# A minibinder at the strand edge of leucine-responsive regulatory protein

We begin with a 70-residue minibinder that lays its third strand alongside a strand of its target, leucine-responsive regulatory protein, and rests its first helix on the neighbouring helical surface. Every structure we discuss, and every effect on binding, is computed rather than measured.

Target sequence: MLDATDRRILKVLQQDGRITNTDLAERVHLSATATAERMKRLVREGYIEHFSASLNPKMVDRGLLVFVEIRLDRTSPEIFDAFKIAVERSTDIMECHMVAGGFDYLMKSRVKDMEAYRAFLSDVVLALPGVRETHTYAVMEEIKDTHILPV

Starting binder: GEEEVIETVEAEPKTKNPKILKIGKKMLKVLKELIEEAKKKGKKEVNSTLEVGNEKDYFKVPAKLLIKKN

This is the structural model for those sequences.
Amino acid sequence: MLDATDRRILKVLQQDGRITNTDLAERVHLSATATAERMKRLVREGYIEHFSASLNPKMVDRGLLVFVEIRLDRTSPEIFDAFKIAVERSTDIMECHMVAGGFDYLMKSRVKDMEAYRAFLSDVVLALPGVRETHTYAVMEEIKDTHILPV
Amino acid sequence: GEEEVIETVEAEPKTKNPKILKIGKKMLKVLKELIEEAKKKGKKEVNSTLEVGNEKDYFKVPAKLLIKKN
Repeated sequence: MLDATDRRILKVLQQDGRITNTDLAERVHLSATATAERMKRLVREGYIEHFSASLNPKMVDRGLLVFVEIRLDRTSPEIFDAFKIAVERSTDIMECHMVAGGFDYLMKSRVKDMEAYRAFLSDVVLALPGVRETHTYAVMEEIKDTHILPV
Repeated sequence: GEEEVIETVEAEPKTKNPKILKIGKKMLKVLKELIEEAKKKGKKEVNSTLEVGNEKDYFKVPAKLLIKKN
């Protein structure tokens, strides 16, 4: 169960995952030892999944954000499992979610430009098992895109 | 046997916005190239749409390839 101090630790870490244990302890008003013990528990219990860098998409040639609605061939339940496995193996697909509505999956990807999108569509998306129809929305402006969870 | 080929790539510009029109024309070119590549690779079916804009001001390009043998 998260207490208030745990929540302050998580807030700080989401903004600065490279903060030293000493600076973190100061910010959350604990000893260095108590802070380290709480950190260890938060990782062990799965509240913190991992640490990673957040990249600027434009600076790494991934400046075109697309969302793809996907409809699968619904003739066989096995196609959904095959699709899931193929998506999980792809490094070019950033997110893929089964949704309730007029289509089956909503997918997110970042590519360099429209020409790179063509290759992504033809070589990755349309190669996925059972894909019957795709509908892509090219993003014109990113207002907000964050992985930070309110705690 | 005989083949039935359905091939469409249609621009649906519902916009006067120059930025949307510019992107939409690129999307049209991309989908035309995708359909031609799919035909050369022997694909029998493609059903893809690209869209940019919003509900009132958009450029949409539905593209379809269907090759059937009777």

Binder residues N47, T49 and E51 make backbone hydrogen bonds with the target's T134, T136 and A138. Along the binder's helix, M27, V30 and L34 cover a patch formed by the target's M114, R118, L121 and L126. Salt bridges join binder E33 and E37 to target R118, and binder K41 to target D123. This design is our first running best, and a variant replaces it only by improving on it.

## The paired strand and its surroundings

Our first variant, K41A/E51W, is expected to be a far weaker binder. Alanine cannot keep the salt bridge to target D123, and tryptophan replaces a glutamate that hydrogen-bonds to target H135 and lies against Y137. No reliable placement of the binder emerges, and we cannot say which substitution is responsible.

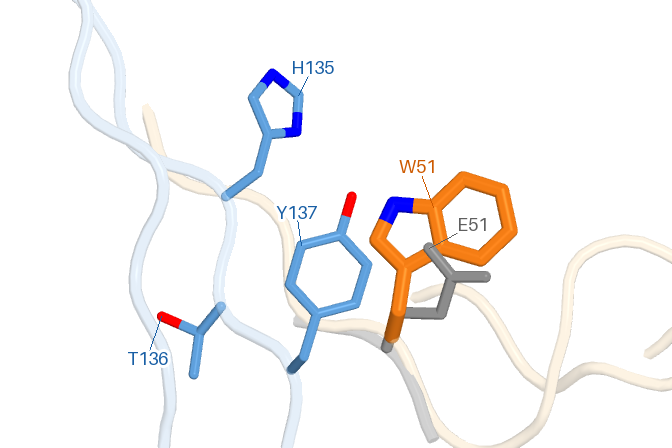
E51W beside target H135, T136 and Y137, with the old side chain gray, the new one orange and target residues blue. The close-ups each come from a single predicted structure, whose polar contacts are dashed; the text follows the consensus of the predictions, so the two can differ.

With L34Y/V52Q, the modelled interaction gets weaker. On the helix, tyrosine keeps leucine's contact with target L126 but trades L121 for R118 and S122. On the strand, glutamine still meets target M140 and adds A138. Losing the nonpolar contact with L121 may matter, though the two substitutions are not separated.

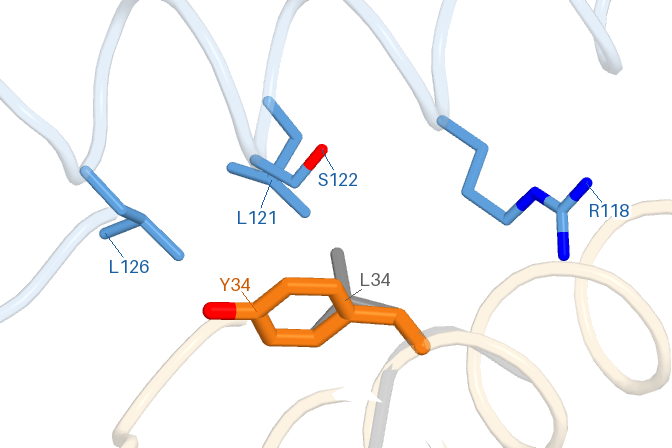
L34Y among target R118, L121, S122 and L126.

T49L comes out far behind in the prediction. The original threonine pairs through its backbone with target T134 and T136 and leans on H135; with leucine, the binder has no dependable position. Threonine branches at its first side-chain carbon, a shape that favors strands and may support this pairing.

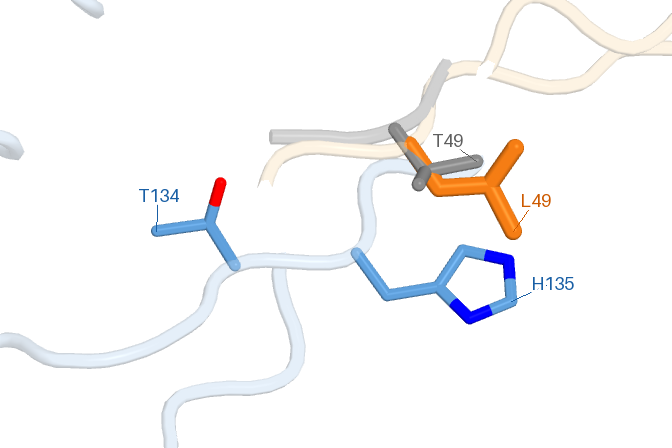
T49L opposite target T134 and H135.

Next door, S48Y is greatly inferior by the score. Serine hydrogen-bonds to target T134, while the tyrosine variant yields no trustworthy complex. A large ring probably cannot fit where that small hydroxyl sits.

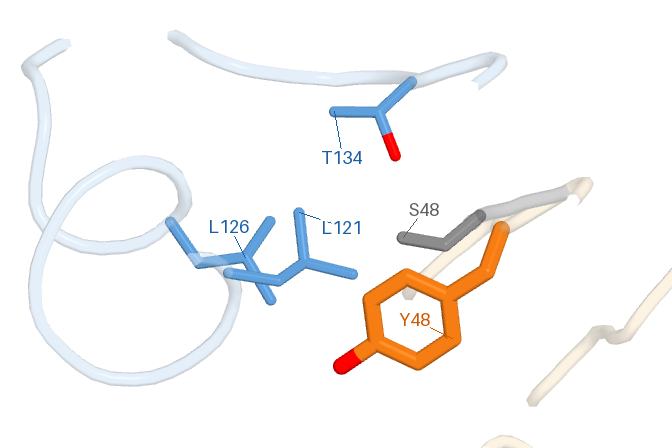
S48Y near target L121, L126 and T134.

## The helix face and its neighbours

M27L weakens the modelled interaction. Both side chains rest against target M114, so the contacts leave the loss unexplained. Perhaps the flexible, unbranched methionine follows that surface more closely.

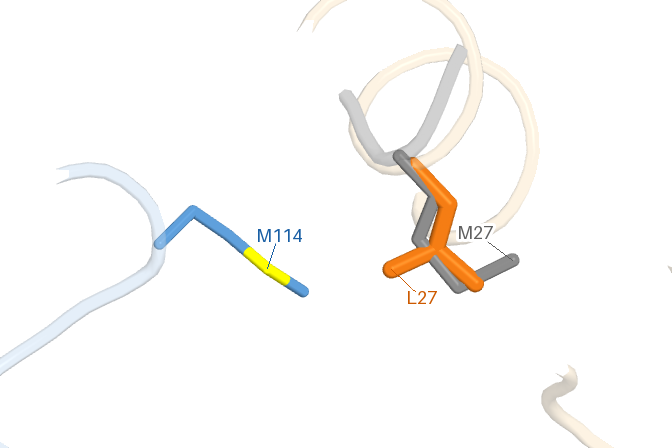
M27L next to target M114.

For V30R/K43L, the prediction is a much weaker binder. V30 sits against target M114 and R118, while K43, in a loop, only grazes L126. The variant cannot be placed with confidence. Arginine could crowd the helix face and repel R118, but the loop substitution may contribute too.

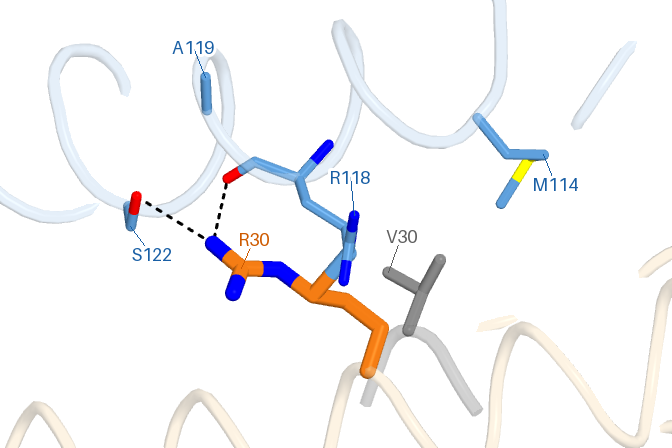
V30R with target M114, R118, A119 and S122.

E37H comes out about level with the running best. Glutamate forms a salt bridge with target R118 but also lies near the negative D123; histidine merely brushes these two and S122. Giving up an attraction and a repulsion together may cancel out. We keep E37.

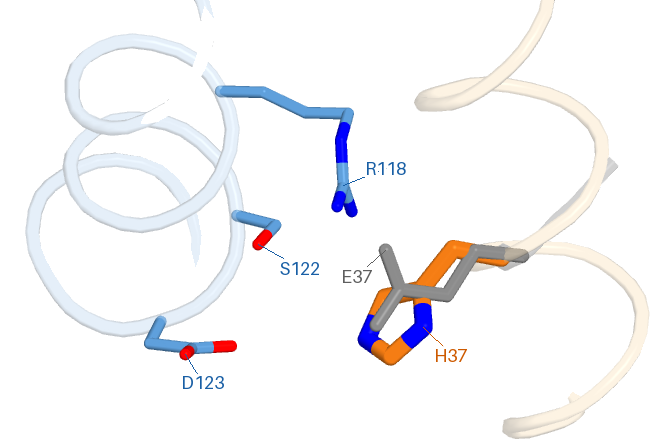
E37H alongside target R118, S122 and D123.

V30I/T49N falls far behind in the prediction. Isoleucine retains the contacts with target M114 and R118. Asparagine preserves the strand pairing and the H135 contact, adding a hydrogen bond to the backbone of target T134, and binder E37 is no longer close to target D123. None of this explains the drop. Extra bulk at 30 or asparagine's poorer strand preference might.

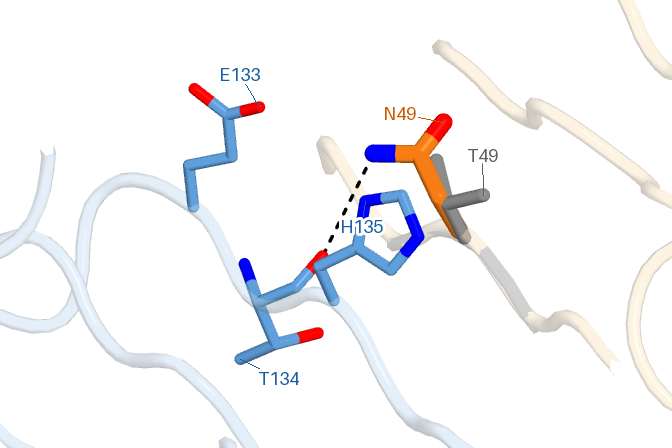
T49N across from target E133, T134 and H135.

L34V/E45R is expected to be a stronger binder and becomes the running best. Valine keeps target L121 while letting go of L126, and strand position 45 has no persistent target contact before or after. A smaller residue may seat the helix better, although the charge reversal could act indirectly. Both substitutions carry forward.

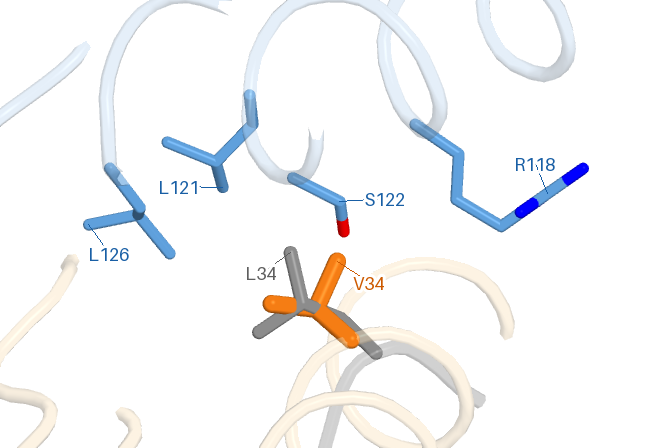
L34V facing target R118, L121, S122 and L126.

## The loop, the strand and the M114 patch

Adding K43R/L50I makes the modelled interaction stronger, so this pair joins the running best. In the loop, K43 had been hydrogen-bonding to the backbone of target L126. Arginine keeps that bond, rests against L126 and also reaches the backbone of S122, as its broad hydrogen-bond-donating tip allows. On the strand, isoleucine meets target Y117 and T136 just as leucine did. This variant alone cannot divide the credit.

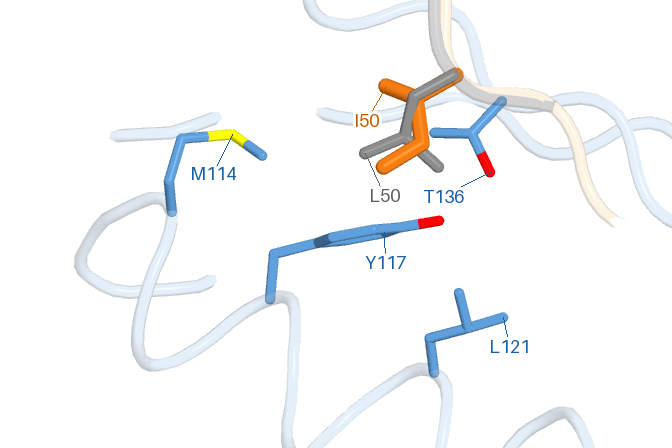
L50I amid target M114, Y117, L121 and T136.

K26M leaves the predicted binding essentially unchanged. Either helix residue touches target M114, which suggests that the contact needs a flexible chain more than a charge. K26 stays.

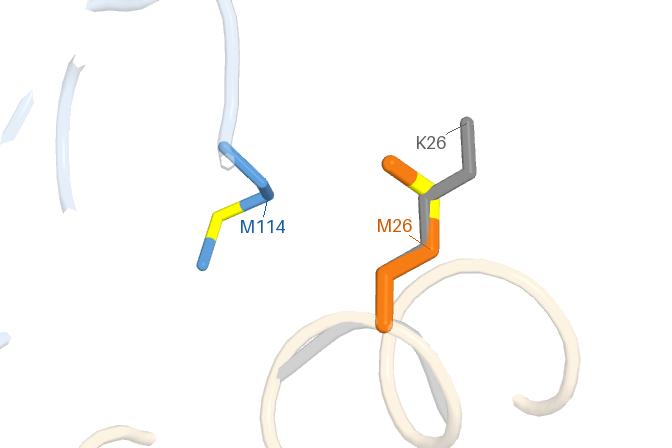
K26M beside target M114.

With S48P, we expect a far weaker binder. The hydrogen bond to target T134 disappears, and proline only skims T134 and L121. Proline also lacks a backbone NH and tends to distort strands, which probably adds to the cost.

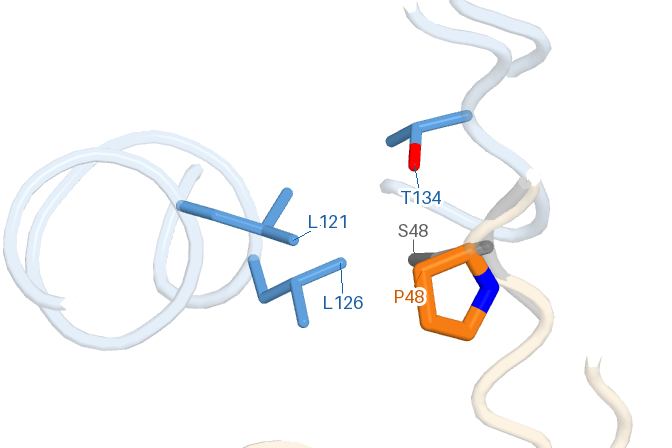
S48P with target L121, L126 and T134.

T49Y is inferior by the score. The backbone bonds to target T134 and T136 survive, as does the contact with H135, which binder E51 now leans on too. These contacts do not account for the loss. With leucine also unfavorable here, threonine's compact, branched shape may be what counts.

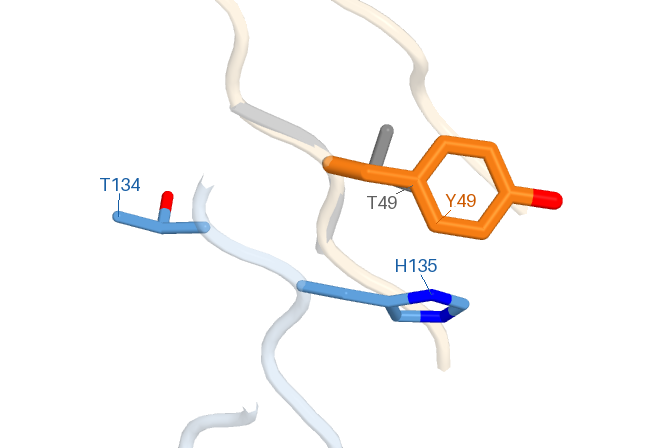
T49Y next to target T134 and H135.

## The surface around Y117, R118 and L121

V34H makes the modelled interaction much weaker. In the running best, valine touches target R118 and L121; histidine meets L121, S122 and L126. Meanwhile, binder E33 stops packing against target R118, and binder R43 loses its bond to the S122 backbone. The ring seems to disturb the seating of its neighbours, which would also fit the earlier tyrosine variant at 34.

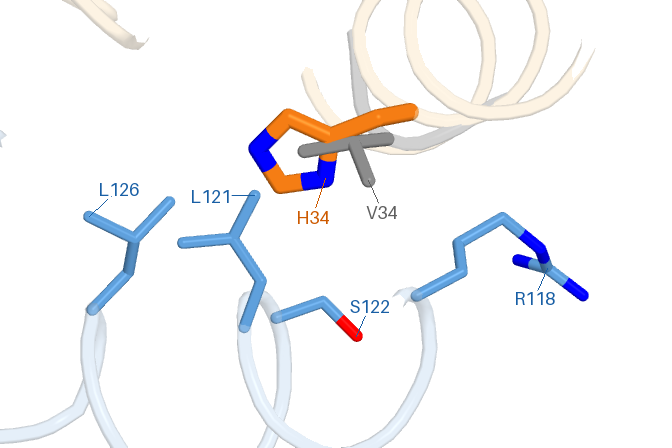
V34H among target R118, L121, S122 and L126.

V30A comes out ahead in the prediction and enters the running best. Alanine still touches target M114 and R118. Binder K41 gains a hydrogen bond to the backbone of target S122, and binder I50 reaches M114, although E37 loses its salt bridge to target R118. Less bulk plausibly lets the helix settle closer, consistent with the variants carrying arginine or isoleucine here.

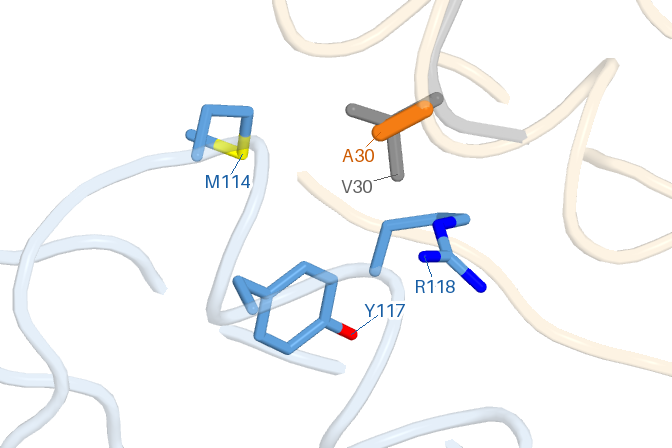
V30A facing target M114, Y117 and R118.

I50L, which restores the original leucine, is expected to be a weaker binder. Both residues contact target M114, Y117 and T136, but binder K19 loses touch with target M140. This single substitution shows a preference for isoleucine in the present design, perhaps because its branching steadies the strand.

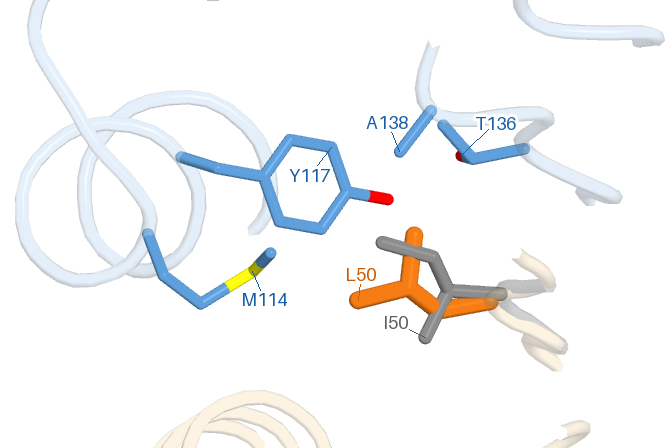
I50L near target M114, Y117, T136 and A138.

## The whole interface

The best design overall carries V30A/L34V/K43R/E45R/L50I. It finishes far ahead of the start in the prediction, with a confidently modelled interface.

Final binder: GEEEVIETVEAEPKTKNPKILKIGKKMLKALKEVIEEAKKKGRKRVNSTIEVGNEKDYFKVPAKLLIKKN

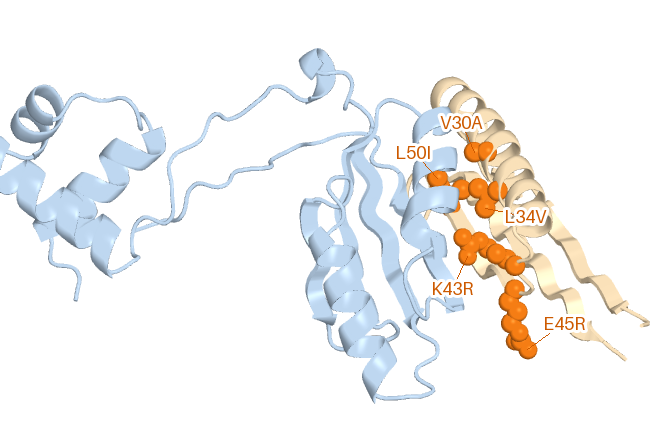
The final complex, with the target pale blue, the binder pale orange and the side chains that differ from the start as orange spheres.

So what does this target want? The predictions favor a binder strand whose positions 47, 49 and 51 pair with target T134, T136 and A138. Along it, they prefer a small hydrogen-bonding serine at 48, threonine at 49 and isoleucine at 50, with E51 retained beside target H135.

On the binder's helix, they favor methionine at 27 and small nonpolar residues, alanine at 30 and valine at 34, against target M114, R118 and L121. At the rim, the favored design pairs binder E33 with target R118, K41 with target D123, and R43 with the backbone of target L126. Binder positions 26 and 37 each tolerate the one alternative tried. The predictions argue against bulky side chains at 30 and 34, tyrosine or proline at 48, and larger replacements for threonine at 49.